# A nanobody at the tryptophan site of a DUF1697 protein

A tryptophan on a short helix marked this site on the DUF1697 domain-containing protein from Secundilactobacillus. Around it lay acidic loops and a strand bearing hydrophobic side chains. The binder was a nanobody of 113 residues.

Target: MKIMLLRGVNVGGKRRLKMADVRQLFTESGHPEAETIGATGVIIYDDPQEKIEMTLPEDIETLVVDEQVIRQALQALPEWWRQDDGWRHNAIFLLNDVKAEAVMSHVGDLNDEYEAVFLTQNIIFWSSSFADRKGYFKSEYSKLMKNPYYKQMTIRNGNTLEKIIAKIDKMKATK

Starting design: DVQLQASGGGSVQAGGSLRLSCVASQNISKFFLQGWYRQVPGSQRERVALIFRKNTDVAGSVEGRFTISRDNAKNSIYLQMNNLKPEDSAVYYCRADRLHAYWGQGTQVTVSS

Co-folded model of the target and the binder:
């Protein structure tokens, strides 16, 4: 299956897009079984031949990710990634063929007391402590908006990837 | 680019000891995870012992017998293996994480009864 990620949808009261309207667009594009996760533009649909063509409302950037990319990323993640340690775990997806290594070349020295980064499948997995405001301001994560590739980033919390796979597995079981 | 060179494997009788070493091409103090995994043919690699941040973690099957350590000055990660059993026979791989997972080439451990 494929996953479409919409950048900047329903963030800060801007670019409001109802997920029911998104599902309708997918239905009209030949994907009536398309499923959404949450309200931030995560759409799962079956397109094994990569033939979907659709026009979203103007200015919405998208990324399409293969199911196996998500599965391989979850398999490659260190054991500590999924532990509840009071840290926030983010997955940063990159648009327009931007490479994770290029993003990281603009990142300073990581502070291992407050953050950890792991790269797999061209996804940046960035964990950071928010329990200590002093730690947050010392982190390279707090500077991410200054990265020259920031407009090419679409960020989800770490649980989103597991939710995607769980939804896909459920969709396949009821087919 | 980080390279890891594993060594110290060999053949030993049950109840014996071995010390594995892994030398990194770069400063390991900047890595937030270092550790050892092992693999028996036809199985997945399994965790043996890890150091991450300020904590160590040792698999239950080797707890009390294996000890992980590091020497930042030598860019080295060690696995002290005591009271070895035939079921500890495997290829042992060192691992270090900074942005990516880096793996050593492996070193064979064979424990005969």

All structures and binding effects described here were computed and would need confirmation by experiment. Residues are numbered sequentially along each chain, without an antibody numbering scheme.

In the starting model, the binder's Phe32 and Leu33 (CDR1) and Phe52 (CDR2) gathered around the target's Trp80, while CDR3 lay along target residues Val117 to Leu119. Each variant was made from the running best and compared with it.

## Around Trp80 and the neighboring strand

The R95L variant was expected to bind more weakly than the starting design. The binder's Arg95, in CDR3, had only grazed the target's Ala76, Pro78, Glu79 and Phe118, yet leucine left no reliable model of the complex. Such light contacts did not explain the loss.

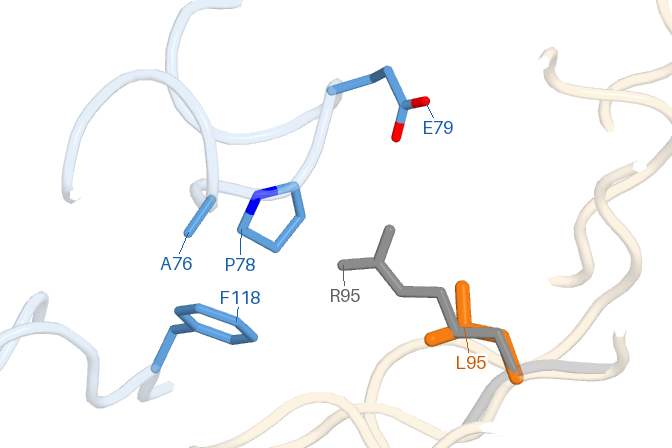
R95L overlaid on the earlier pose near target Ala76, Pro78, Glu79 and Phe118, with the old side chain gray, the new one orange and target residues blue. Each close-up shows one of several predicted models, with close polar atoms joined by dashes; the text counts only contacts that most of the models share.

With F32W, predicted binding went down. The binder's Phe32 had rested against the target's Trp80, Ala116 and Val117, and with tryptophan no dependable pose emerged. The larger indole may have been a poor fit.

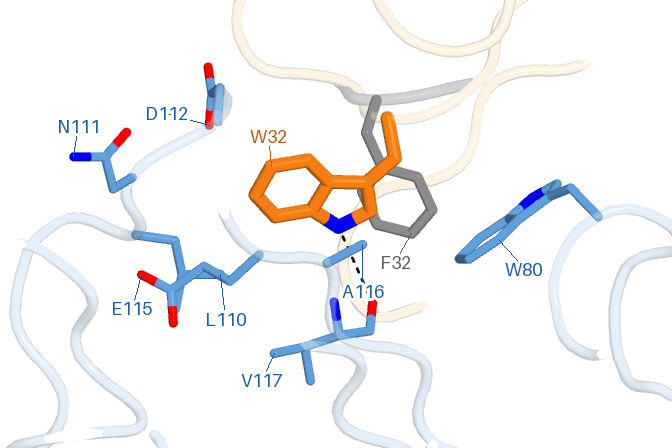
F32W among target Trp80, Asp112, Ala116 and Val117.

R53D appeared unfavorable to modelled binding. The binder's Arg53, in CDR2, had formed a salt bridge with the target's Asp85 and lain against Trp87. Aspartate, which gave no trustworthy pose, would bring a like charge toward Asp85 and offer little surface to the ring.

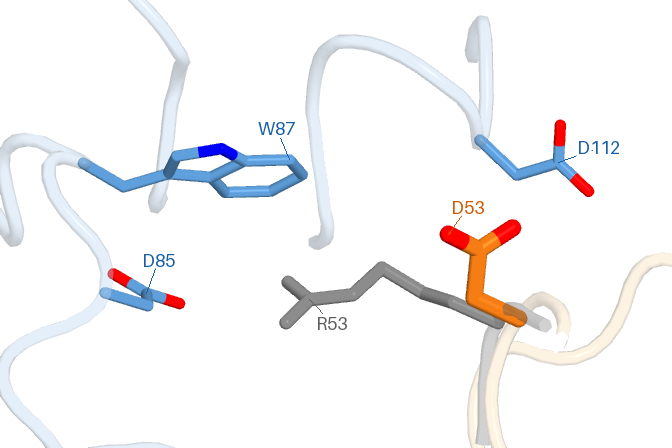
R53D overlaid on the earlier pose near target Asp85, Trp87 and Asp112.

Variant F32Y+D97K brought a loss in predicted affinity. It added a hydroxyl to the ring beside the target's Trp80 and reversed the charge of a CDR3 residue touching the target's Phe118. The complex could not be modelled reliably, and either substitution might have been responsible.

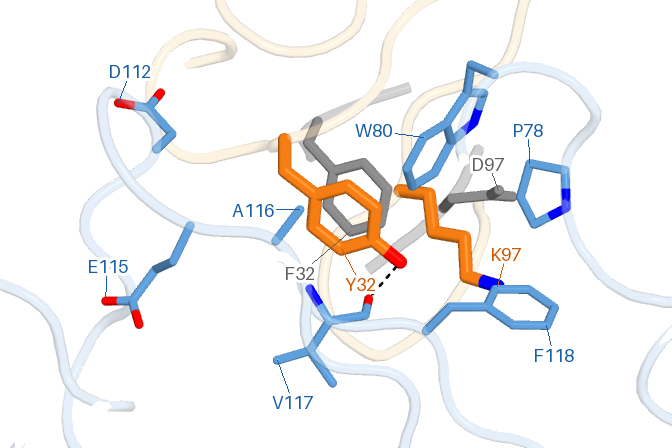
F32Y+D97K near target Pro78, Trp80, Val117 and Phe118.

In a word, the prediction for F52Y+R53D was worse. The binder's Phe52 had contacted the target's Trp80, and Arg53 its Asp85 and Trp87, but the variant found no convincing placement. Since R53D had been harmful alone, this said little about the tyrosine.

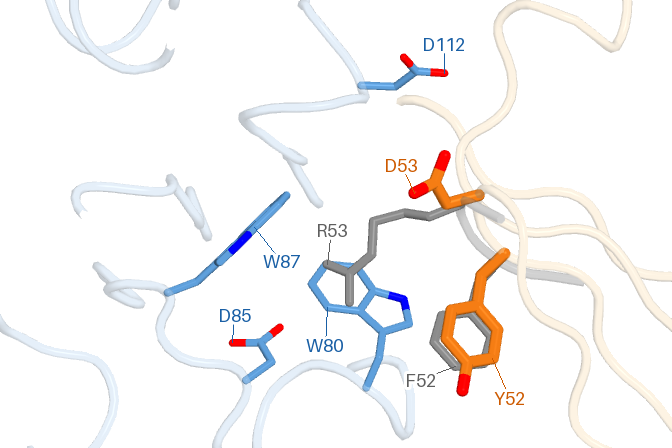
F52Y+R53D overlaid on the earlier pose near target Trp80, Asp85 and Trp87.

Computed binding after D97Y was poorer than that of the running best. An aromatic ring might seem a natural partner for the target's Phe118, but replacing the binder's Asp97 with one left the pose uncertain.

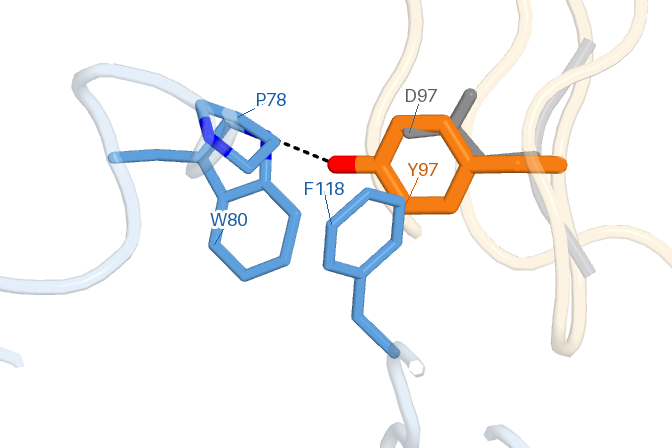
D97Y beside target Pro78, Trp80 and Phe118.

One would expect D97T to bind more weakly as well. Threonine is close to aspartate in size, yet it too gave no secure pose. Bulk alone was therefore an unlikely explanation, and the carboxylate may have mattered in a way the contact with the target's Phe118 did not reveal.

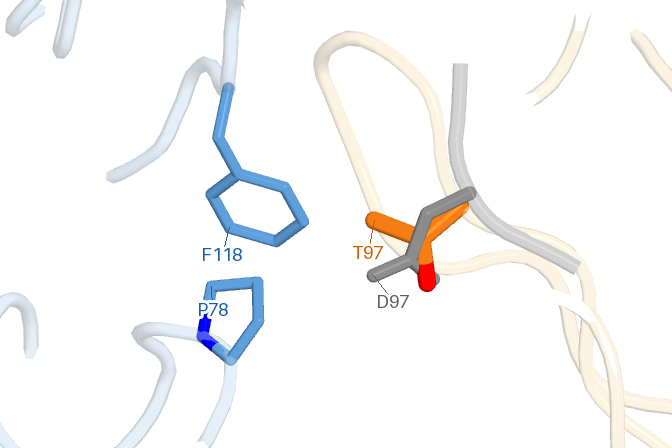
D97T overlaid on the earlier pose near target Pro78 and Phe118.

When K30R+L99F was made, predicted binding stayed about level. In CDR1, Arg30 formed a salt bridge with the target's Asp109, where lysine had made no lasting contact. In CDR3, Phe99 kept leucine's contacts with the target's Met104, Val117 and Leu119, including a backbone hydrogen bond to Leu119, and also reached Leu110. The binder's Lys54 settled against the target's Glu113. These additions brought no clear benefit, and the pair was not carried forward.

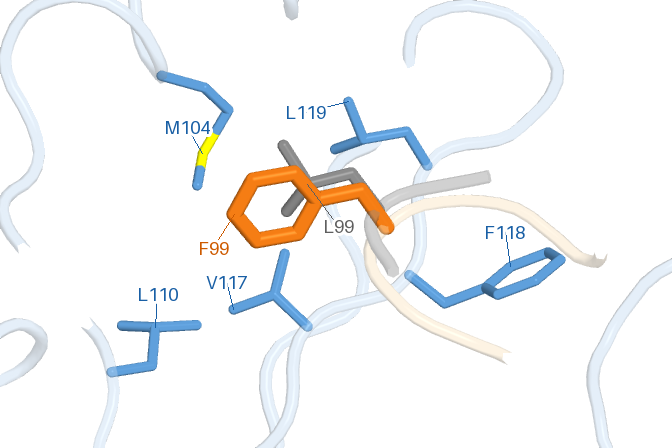
L99F among target Met104, Leu110, Val117 and Leu119.

R95P seemed unfavorable in the prediction. The binder's faint contacts around the target's Pro78 and Phe118 gave way to an unresolved pose. Proline restricts the backbone, but leucine had also fared poorly, suggesting a need for arginine itself.

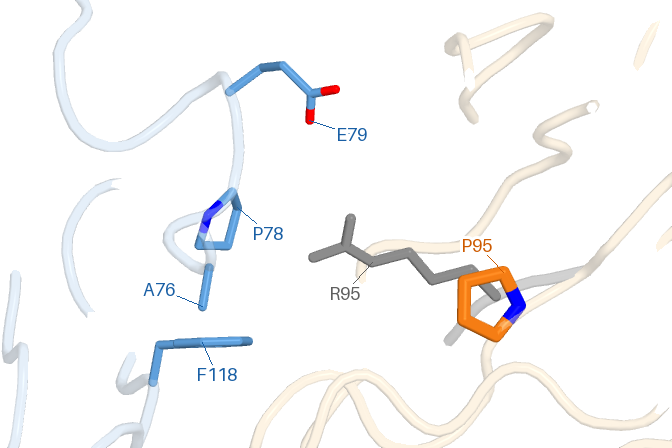
R95P overlaid on the earlier pose near target Ala76, Pro78, Glu79 and Phe118.

## The acidic loops and the flanking contacts

Variant F52Y+K54R yielded a gain in predicted affinity and became the running best. The binder's Tyr52 stayed against the target's Trp80. Where Lys54 had only brushed the target's Glu113, Arg54 lay against it and formed a salt bridge, a pairing that suits the broad guanidinium group. The pose shifted, and the binder's Ala101 left the target's Phe118. The new bridge plausibly helped, although neither substitution was tested alone.

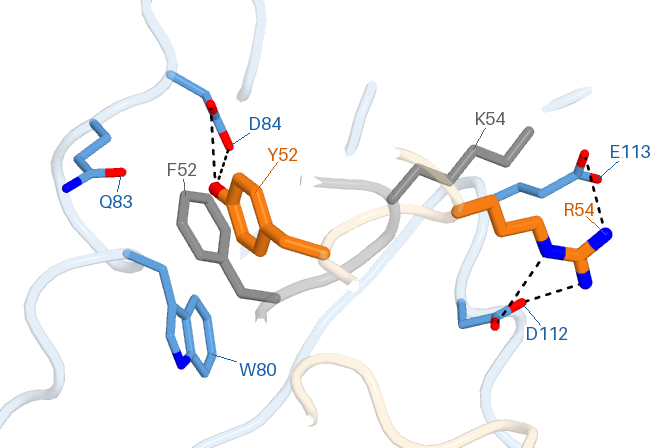
F52Y+K54R near target Trp80, Gln83, Asp112 and Glu113.

The computed verdict on R54K+H100W was far worse. It withdrew the arginine paired with the target's Glu113 and enlarged a CDR3 histidine that had just skimmed the target's Leu119. No credible pose remained, and the two effects could not be separated.

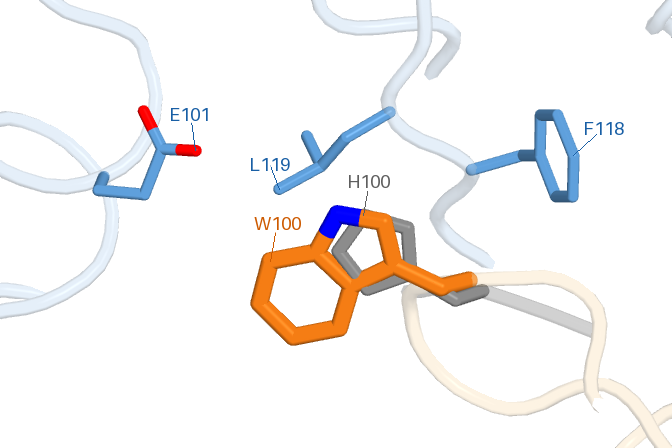
H100W near target Glu101, Phe118 and Leu119.

Modelled binding after F32W, now tried in the shifted pose, was far below that of the running best. The binder's Phe32 had no persistent target contact here, so lost contacts could not explain why tryptophan again left the complex ill-defined. The larger ring may have obstructed docking or disturbed CDR1.

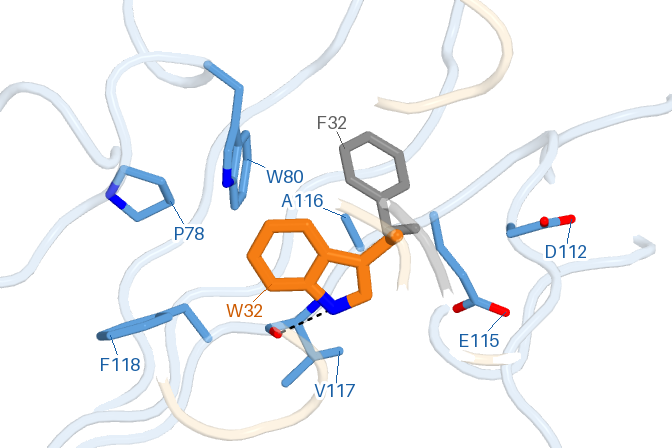
F32W near target Pro78, Trp80, Val117 and Phe118.

The R53L+A101F variant was expected to bind much more weakly. The binder's Arg53 had still lain on the target's Trp87, while Ala101 had been clear of the target. With both made more hydrophobic, no reliable pose was found. Losing a positive charge near acidic loops was one possible cause, and added bulk in CDR3 another.

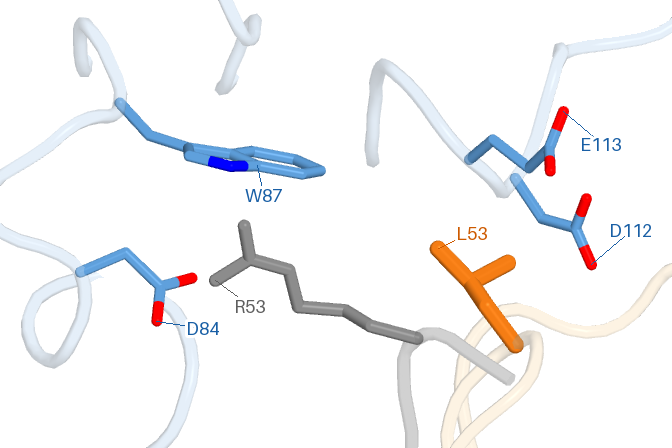
R53L overlaid on the earlier pose near target Asp84, Trp87, Asp112 and Glu113.

With R53F+L99I, predicted binding fell steeply. A neutral ring replaced the arginine on the target's Trp87, and a beta-branched side chain replaced the leucine lightly touching its Met104 and Leu119. The pose was again doubtful. Every variant lacking the binder's Arg53 had lost ground, though only R53D isolated that position.

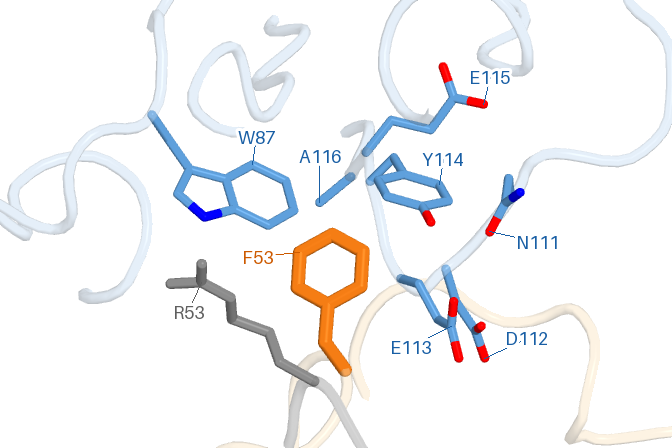
R53F near target Trp87, Asp112, Glu113 and Tyr114.

## The start of the Trp80 helix

L33E appeared favorable to computed binding and was carried forward. In the running best, the binder's Leu33 had made no stable contact. Glu33 nestled against the target's Pro78, Glu79 and Trp80 and hydrogen-bonded to the backbone of the latter two. The first turn of a helix exposes backbone NH groups, which probably explained why a carboxylate suited this otherwise acidic region.

The pose shifted again. The binder's Phe32 gained contact with the target's Asp112, Leu50 met Glu79, and Tyr52 formed a hydrogen bond with Gln83.

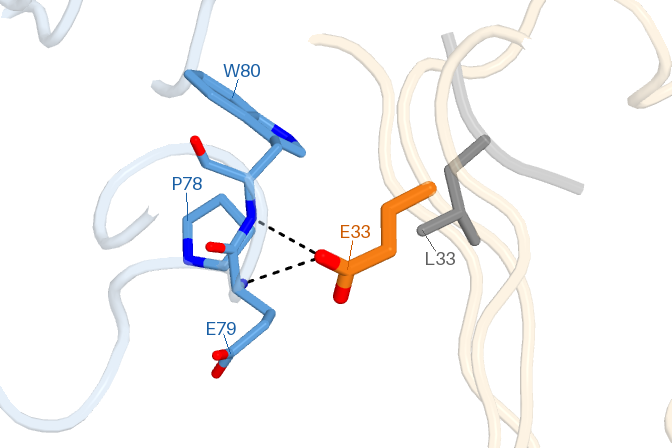
L33E beside target Pro78, Glu79 and Trp80.

## The strand edge and its hydrophobic surroundings

Variant L99F produced a predicted gain and became the running best. The binder's Leu99 had contacted the target's Val117 and Leu119 and paired with both through backbone hydrogen bonds. Phe99 preserved all this and extended to Met104 and Leu110, presumably covering more hydrophobic surface. Its earlier neutral showing might have reflected the different pose or the accompanying K30R.

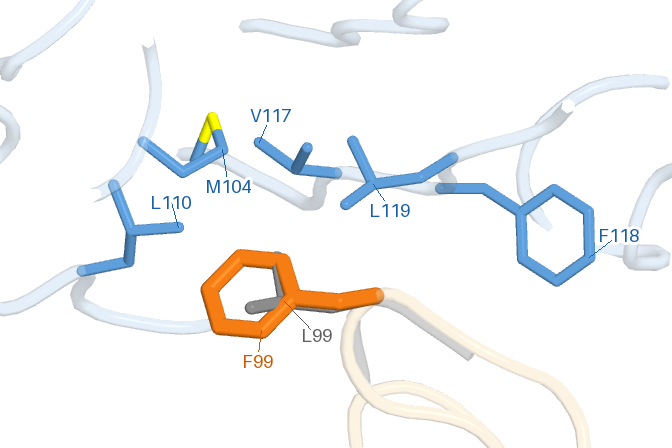
L99F against target Met104, Leu110, Val117 and Leu119.

Summed up briefly, R95L in this background was predicted to be much worse. The binder's Arg95 had made only glancing contact with the target's Ala76, Pro78 and Phe118, and leucine held no contact consistently. So small a change at the interface did not account for the penalty, which hinted at a role in supporting the binder's loops.

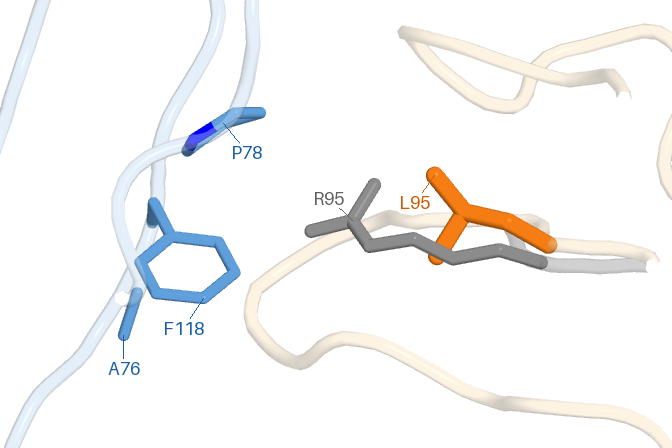
R95L near target Ala76, Pro78 and Phe118.

Predicted binding after F32L was far weaker than that of the running best. The binder's Phe32 had by then spanned the target's Trp80, Leu110, Asp112, Ala116 and Val117, whereas leucine retained only Trp80 and Asp112. The binder's Arg53 gained a hydrogen bond to the target's Asp112 backbone, but Tyr52 lost its hold on Glu79 and Gln83. The smaller side chain apparently underfilled the space.

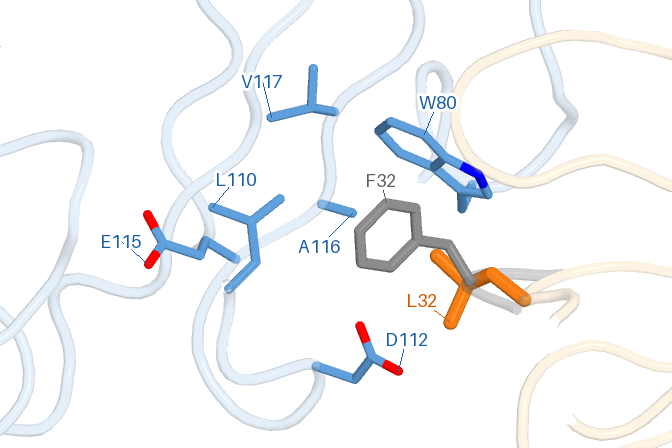
F32L among target Trp80, Leu110, Asp112, Ala116 and Val117.

## What the site asks of a binder

The best design overall carried L33E+F52Y+K54R+L99F. Its interface was modelled with confidence, and its predicted binding was far better than that of the start.

Final design: DVQLQASGGGSVQAGGSLRLSCVASQNISKFFEQGWYRQVPGSQRERVALIYRRNTDVAGSVEGRFTISRDNAKNSIYLQMNNLKPEDSAVYYCRADRFHAYWGQGTQVTVSS

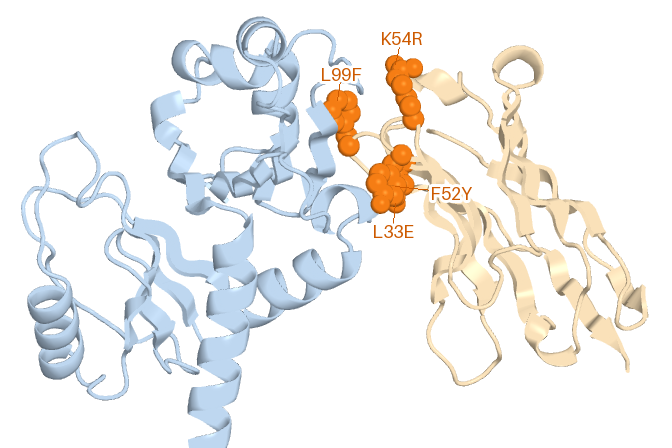
The final complex, with the target pale blue, the binder pale orange and the side chains that differ from the start as orange spheres.

The predictions favored phenylalanine at two binder positions: 32, between the target's Trp80 and Val117, and 99, over its Met104 and Leu110 with the backbone paired to Val117 and Leu119. They also favored glutamate at 33, accepting hydrogen bonds from the start of the target's helix.

In CDR2, the preferred combination was Tyr52, bonded to the target's Gln83, with Arg53 and Arg54 facing its acidic loops. In the final model, Arg53 lay against the target's Trp80 and Trp87 and paired with Asp85, while Arg54 bridged to Asp112 and Glu113. In CDR3, the predictions supported keeping Arg95, despite its sparse contacts, and Asp97, which finally hydrogen-bonded to the target's Trp80.

They argued against tryptophan or leucine at binder position 32, an acid at 53, leucine or proline at 95, and tyrosine or threonine at 97. Large aromatics at 100 and 101 remained suspect, having been tried only alongside other substitutions.